Fitting a nanobody to a DUF952 domain-containing protein

The site on this bacterial DUF952 domain-containing protein poses a problem of mixed chemistry. Its helices, strands and loops set hydrophobic side chains beside charged ones and exposed backbone groups, so a binder must cover nonpolar surface while compensating the polar atoms it takes out of water. All structures and binding outcomes described here are computed predictions, and none comes from an experiment.

Target sequence: MLLDIYKILTIEQWEKAQETGQVKVPLDEKDGFIHLSTATQLAATLSFFFEDCETLILLELKQQEFKETLIFEAPSPKDTRNSPFPHLYAPLNIAQVSKVWEIERGAFLLPKEILLKAEHS

Starting nanobody sequence: QVQLQESGGGLVQAGGSLRLSCAASGFTYSNDPSGWYRQAPGKEREFVAWIVRGGNTEYADSVKGRFTISRDNAKNTVYLQMNSLKPEDTAVYYCARLGKLGSTWYKYWGQGTQVTVSS

Co-folded model of the target and the binder:
């Protein structure tokens, strides 16, 4: 049973993705792959990289959509943990998205569905 | 309350054409990203075609040049024109739509329509 994986976007990036069909984020374009997270990795990702955003978009993806282009790799040079992060070496098309949430920093909570998945991983 | 209803499936000879329709109701927008998947017996469901809000389209390599996805926003209907059909196109065809309900987007699925291509 494969873990679900997630992408965090700004509202503007999600609106653009719905218009164009592809998820584009500047850091991904700079690094040459799409940065993704597992459920257990989401809280840290939000804290370190999105702290100043009030509303974000969370995309859910099924690993089956990506086959060999999805690779779990060592973290960035700044990461002090041993947990690999999912990296996608292909375009991320919105046809591959299974579910999307708006999340608010003021409400501060990941959807309960995702928290349950994180507890069971 | 949201619903996707496929129609237009059937039996056709190889080389023939069919047009599938997917009528949507209950969705907030008429131009939600939408598309078609198919599943042959004993195989995994596979992507066929997708159309996004801006009108851009994407196709699986196996159908490119033969199939065309289109959308009529006034009728809230997505179409799949299938030309030059081959026996390997035989499958149940499902429409899918990424639609918002509350603060969540879900991928909704129709019930499927059978397409059978005889040689």
């Amino acid at each position: 049973m494969l873990l679900d994986i997630y992408k965090i976007l700004t509202i503007e990036q999600w609106e653009k993705a719905q218009e164009t069909g592809q998820v584009k984020v500047p850091l991904d374009e700079k690094d040459g792959f799409i940065h993704l997270s597992t459920a257990t990795q989401l809280a840290a990702t939000l804290s370190f990289f999105f702290e100043d955003c009030e509303t974000l978009i969370l995309l859910e993806l099924k690993q089956q959509e990506f086959k060999e282009t999805l690779i779990f790799e060592a973290p960035s040079p700044k990461d002090t943990r041993n947990s690999p992060f999912p990296h996608l070496y292909a375009p991320l098309n919105i046809a591959q998205v299974s579910k999307v949430w708006e999340i608010e920093r003021g409400a501060f909570l990941l959807p309960k569905e995702i928290l349950l998945k994180a507890e069971h991983s | 309350q949201v619903q996707l209803q496929e129609s237009g499936g059937g039996l056709v000879q190889a080389g023939g054409s069919l047009r599938l329709s997917c009528a949507a109701s209950g969705f907030t927008y008429s131009n939600d990203p939408s598309g078609w998947y198919r599943q042959a017996p004993g195989k995994e469901r596979e992507f066929v075609a997708w159309i996004v809000r801006g009108g851009n389209t994407e196709y699986a390599d196996s159908v490119k040049g033969r199939f065309t996805i289109s959308r009529d926003n006034a009728k809230n209907t997505v179409y799949l024109q299938m030309n030059s059909l081959k026996p390997e196109d035989t499958a149940v065809y499902y429409c899918a739509r990424l639609g918002k309900l509350g603060s969540t987007w879900y991928k909704y699925w129709g019930q499927g329509t059978q397409v059978t291509v005889s040689s």

Residues are numbered sequentially along each chain, without an antibody numbering scheme. In the starting model, the nanobody's CDR2 loop lies against target residues Q18 to G21, its CDR3 loop runs along the target strand from K99 to E102, and its framework meets target A95. Each variant adds one mutation to the reference, the best design so far, and is compared with it. Mutations always belong to the binder.

1. Binding is evaluated for G99A, which is predicted to neither help nor hurt. This CDR3 position makes no steady contact with the target as either glycine or alanine. The loop seems to have room for a methyl group but gains nothing from it, so the starting design remains the reference.

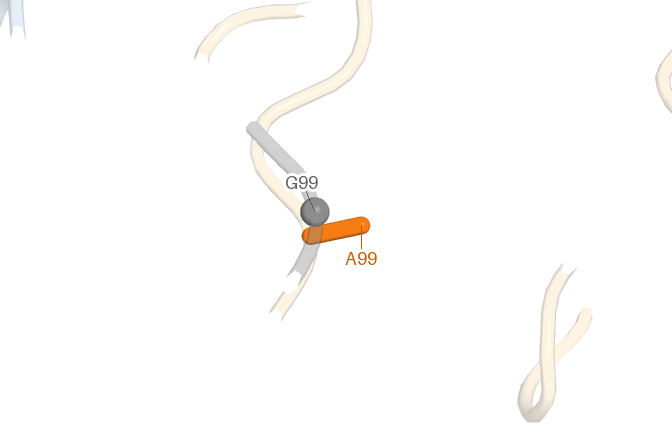
G99A, with the old residue in gray and the new in orange; target residues, blue in close-ups, are too distant to appear here. The close-ups each come from a single predicted structure, whose polar contacts are dashed; the text goes by what most predictions agree on, which may be fewer bonds.

2. Here Y106F is examined, and predicted binding is diminished. Both aromatic rings rest against target K99, so the contacts do not explain the loss. Since phenylalanine lacks only the hydroxyl, that group presumably contributes something, perhaps by keeping this edge of CDR3 hydrated. Y106 stays.

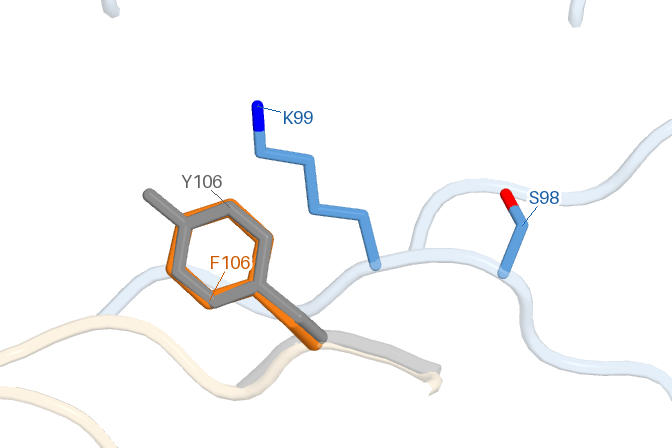
Y106F beside target S98 and K99.

3. The K100R variant's predicted affinity for the target increases. Lysine at this CDR3 position forms a salt bridge with target E102, and arginine keeps it. Arginine's flat guanidinium group can offer a carboxylate several hydrogen-bond donors, which may make the same pairing more effective. K100R is carried into the new reference.

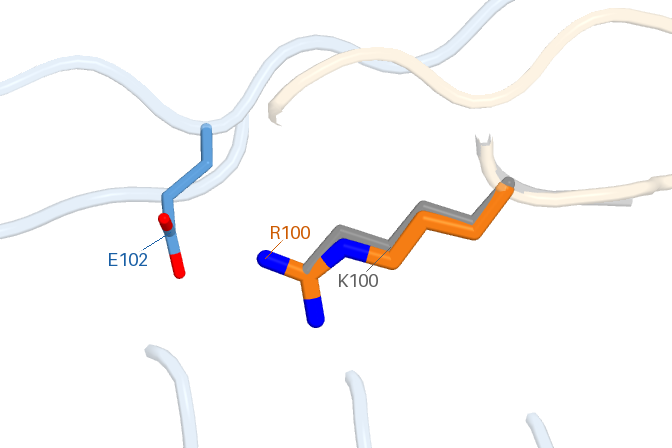
K100R beside target E102.

4. For W50S against the target, the prediction is no appreciable effect. The CDR2 tryptophan leans on target A95, whereas serine only grazes target N93 and A95. Elsewhere, binder W105 gains contact with target W101. Either the large ring at position 50 contributes little or the new contact offsets its loss. The reference keeps W50.

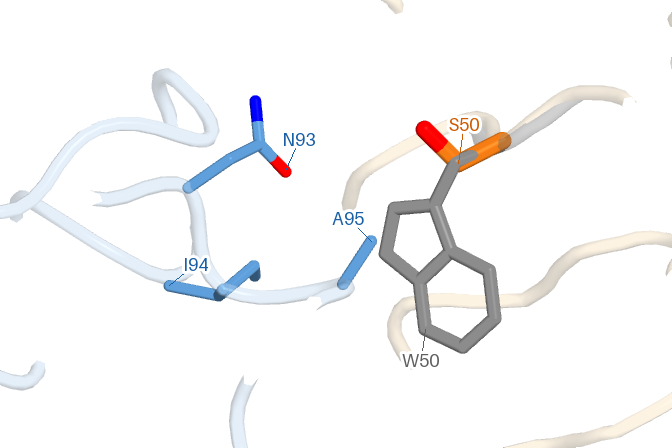
W50S with target N93, I94 and A95.

5. Taken on its own, T104M appears to strongly disfavor binding in the model. The CDR3 threonine sits against target K99 and W101. Methionine retains only the W101 contact, and neighboring binder W105 loses its contact with target E102. Threonine's short, branched side chain favors extended backbones and may hold this segment along the target strand better than a long, flexible one. T104 stays.

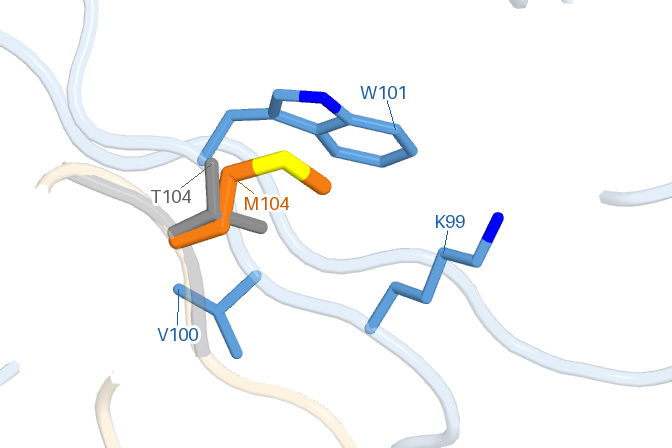
T104M with target K99, V100 and W101.

6. Binding is evaluated for G55D, which is predicted to help. Neither residue at this CDR2 position touches the target consistently, and binder R53 even loses a hydrogen bond to target Q18. The contacts therefore leave the gain unexplained, although an effect on loop shape or overall charge is possible. G55D joins K100R in the reference.

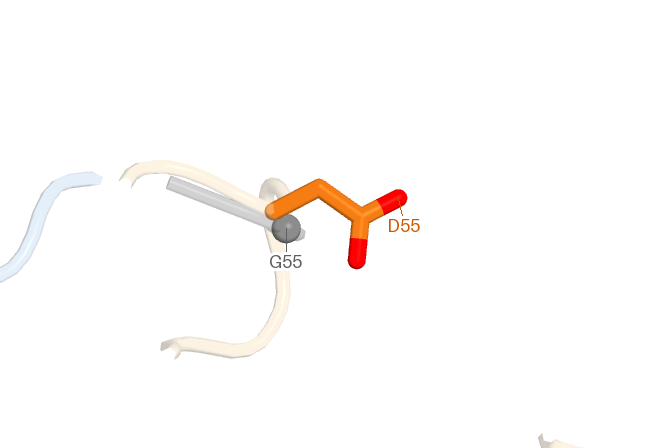
G55D, with no target residue near enough to draw.

7. Here N56S is examined, and modelled binding is essentially unaffected. The CDR2 asparagine lies against target T20 and hydrogen-bonds to its backbone, while the shorter serine only brushes target E19 and T20. Binder R53 regains its hydrogen bond to target Q18, which may compensate. The reference keeps N56.

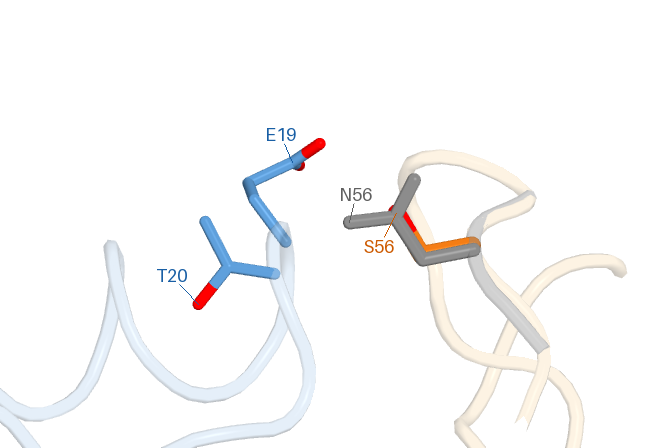
N56S beside target E19 and T20.

8. The K107N variant's predicted affinity decreases sharply. The CDR3 lysine hydrogen-bonds to the backbone of target A95 and V97, but with asparagine the nanobody cannot be placed reliably on the target. Asparagine can also donate hydrogen bonds, so the likely deficit is reach, positive charge or both. K107 stays.

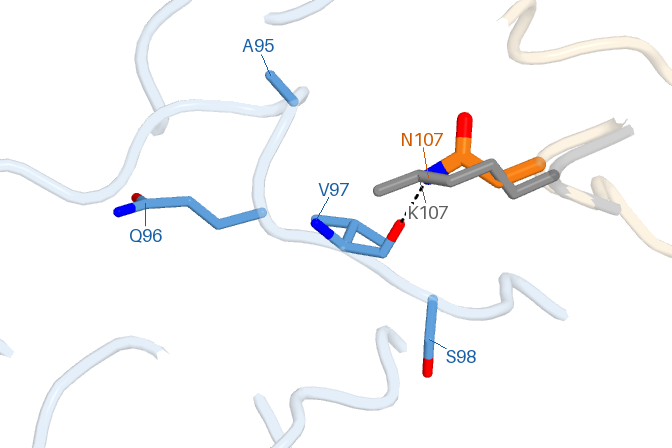
K107N with target A95, Q96, V97 and S98.

9. For L98W against the target, the prediction is strongly unfavorable. The CDR3 leucine makes a hydrophobic contact with target W14. Tryptophan lies against target V97, K99 and V100 instead, and binder R53 gains a hydrogen bond to target Q18. Touching more residues need not mean fitting better: the bulky ring probably cannot occupy leucine's place beside target W14. L98 stays.

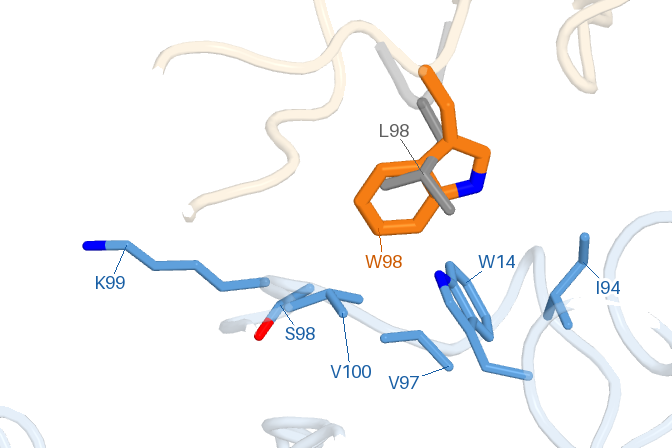
L98W among target W14, I94 and V97 through V100.

10. Taken on its own, Y106W appears to greatly disfavor predicted binding. Tryptophan still meets target K99, as tyrosine and phenylalanine do, so again the contacts offer no explanation. Both replacements lack tyrosine's hydroxyl, and the larger indole may also fit less well. Y106 is retained.

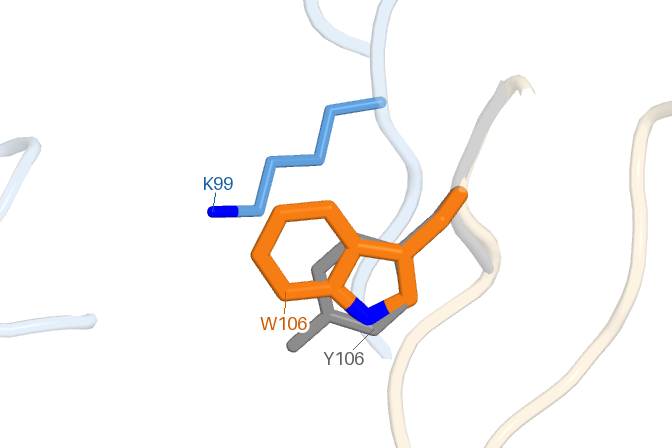
Y106W beside target K99.

11. Binding is evaluated for S103V, which is predicted to hurt badly. This CDR3 position keeps its backbone-to-backbone hydrogen bond with target E102, and binder K107 gains contact with target S98. Over in CDR2, however, R53 loses its contact with target E19, and G54 loses its backbone hydrogen bond to the same residue. The extra bulk may shift how the whole nanobody sits. S103 stays.

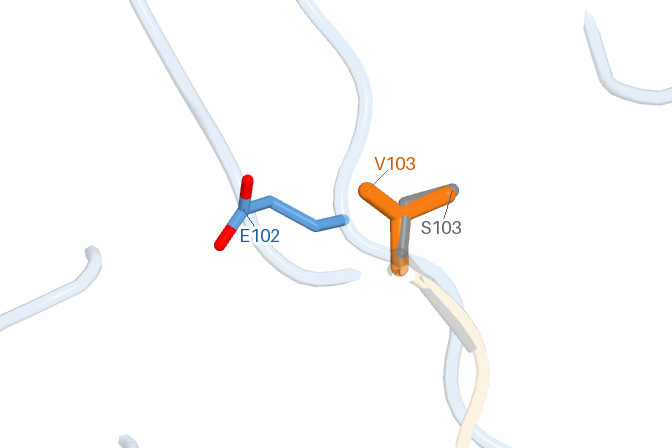
S103V beside target E102.

12. Here K107M is examined, and computed binding is greatly diminished. Where lysine bonds to the backbone of target A95 and V97, methionine yields no dependable model of the complex. It has much of lysine's length but no ammonium group. Together with K107N, this suggests that the position needs a charged hydrogen-bond donor on a long side chain. The reference is unchanged.

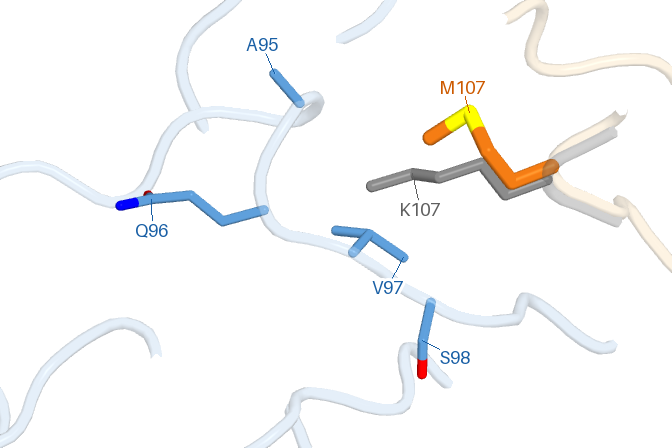
K107M with target A95, Q96, V97 and S98.

13. The W105Y variant's predicted affinity falls steeply. The CDR3 tryptophan nestles against target W14, I57 and V100, and its backbone hydrogen-bonds to that of V100. With tyrosine, the binding orientation becomes uncertain. A smaller ring with a polar tip probably covers this hydrophobic patch poorly. W105 stays.

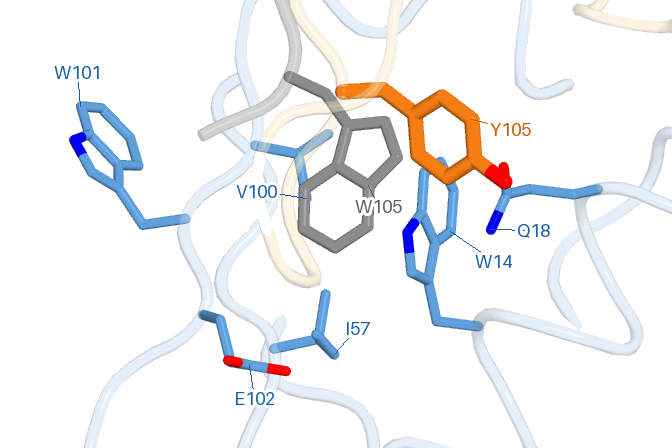
W105Y overlaid on the earlier design's pose, with target W14, Q18, I57 and V100 through E102.

14. For W105T against the target, the prediction is strongly unfavorable. Threonine is far too small to replace the indole against target W14, I57 and V100, and again no trustworthy bound arrangement emerges. Both threonine and tyrosine have the backbone atoms needed to pair with target V100, so tryptophan's broad side chain is the likely anchor. It remains in the reference.

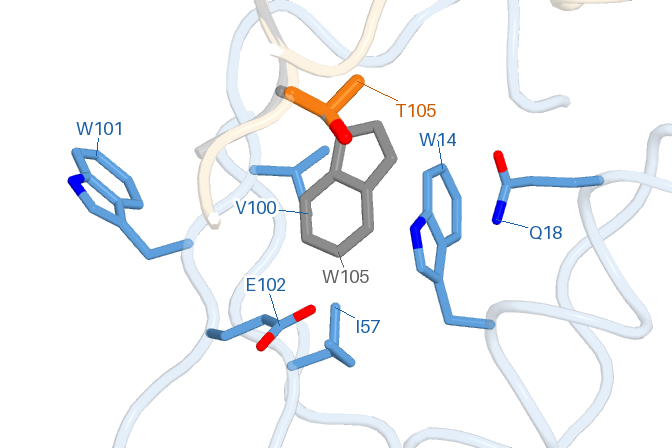
W105T with target W14, Q18, I57 and V100 through E102.

15. Taken on its own, S103E appears to strongly disfavor binding in the model. The backbone hydrogen bond with target E102 survives, but the new carboxylate sits close to that residue's negative charge. Repulsion plausibly adds to the loss, though neutral valine also fares badly here, so the shared problem may be size. S103 is retained.

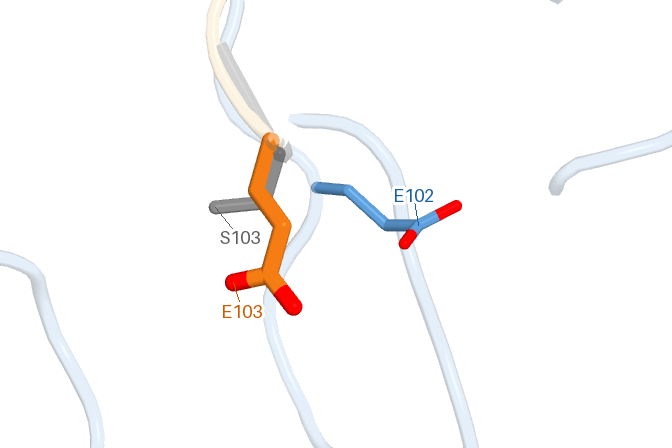
S103E beside target E102.

16. Binding is evaluated for V52S, which is predicted to help. The CDR2 valine touches target E19, T20, G21 and I94. Serine stays against target T20 and forms a hydrogen bond to the backbone of target E19. Meanwhile binder W50 gains contact with target I94, and binder R53 loses contact with target E19. A small hydroxyl group seems to suit this exposed backbone better than a nonpolar branch. V52S enters the reference.

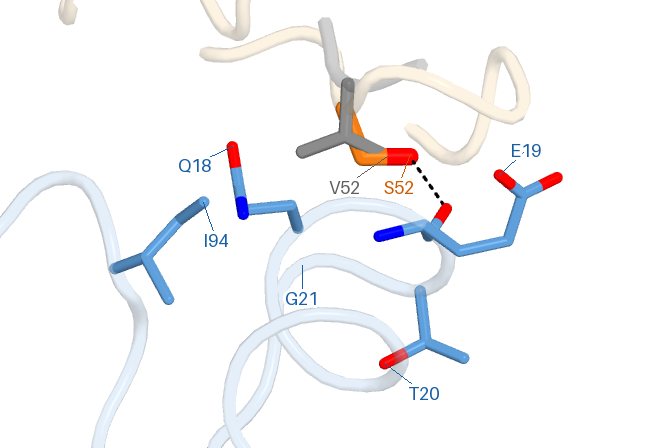
V52S with target Q18, E19, T20, G21 and I94.

17. Here L101R is examined, and predicted binding is about the same. Neither leucine nor arginine at this CDR3 position makes lasting contact with the target, which probably explains why so large a chemical change is tolerated. The reference keeps L101.

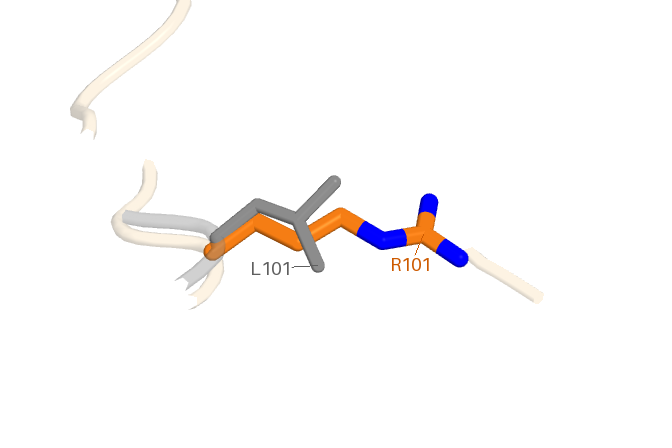
L101R, with no target residue near enough to draw.

The best design overall is V52S/G55D/K100R. It is predicted to bind far better than the starting nanobody, and its interface is modelled with confidence.

Final sequence: QVQLQESGGGLVQAGGSLRLSCAASGFTYSNDPSGWYRQAPGKEREFVAWISRGDNTEYADSVKGRFTISRDNAKNTVYLQMNSLKPEDTAVYYCARLGRLGSTWYKYWGQGTQVTVSS

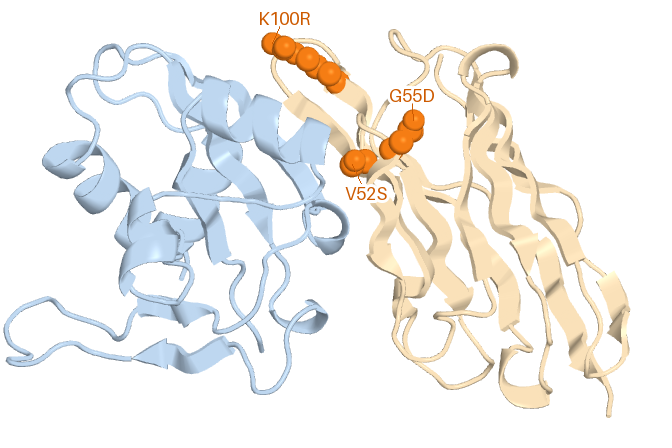
The final complex, with the target in pale blue, the binder in pale orange and the V52S/G55D/K100R side chains as orange spheres.

The predictions favor a binder whose CDR3 fits closely along the target strand. Binder W105 supplies a large aromatic surface for target W14, I57 and V100, and binder L98 adds a moderately sized aliphatic contact with target W14. Binder K107 extends a charged donor to the backbone of target A95 and V97. Alongside these, the models prefer a small serine at binder position 103, threonine at 104 and tyrosine at 106, with arginine at 100 to meet target E102.

In CDR2, the predictions favor a small hydrogen-bond donor at 52, next to the backbone pairing of binder R53 and G54 with target Q18 and E19. They also favor aspartate at binder position 55, for reasons the contacts do not reveal. Binder positions 50, 56, 99 and 101 each tolerate the one substitution tried. The binder changes to avoid are added bulk at 98, 103 or 104, a negative charge facing target E102, a different ring at 106, a smaller side chain at 105 and loss of the lysine at 107.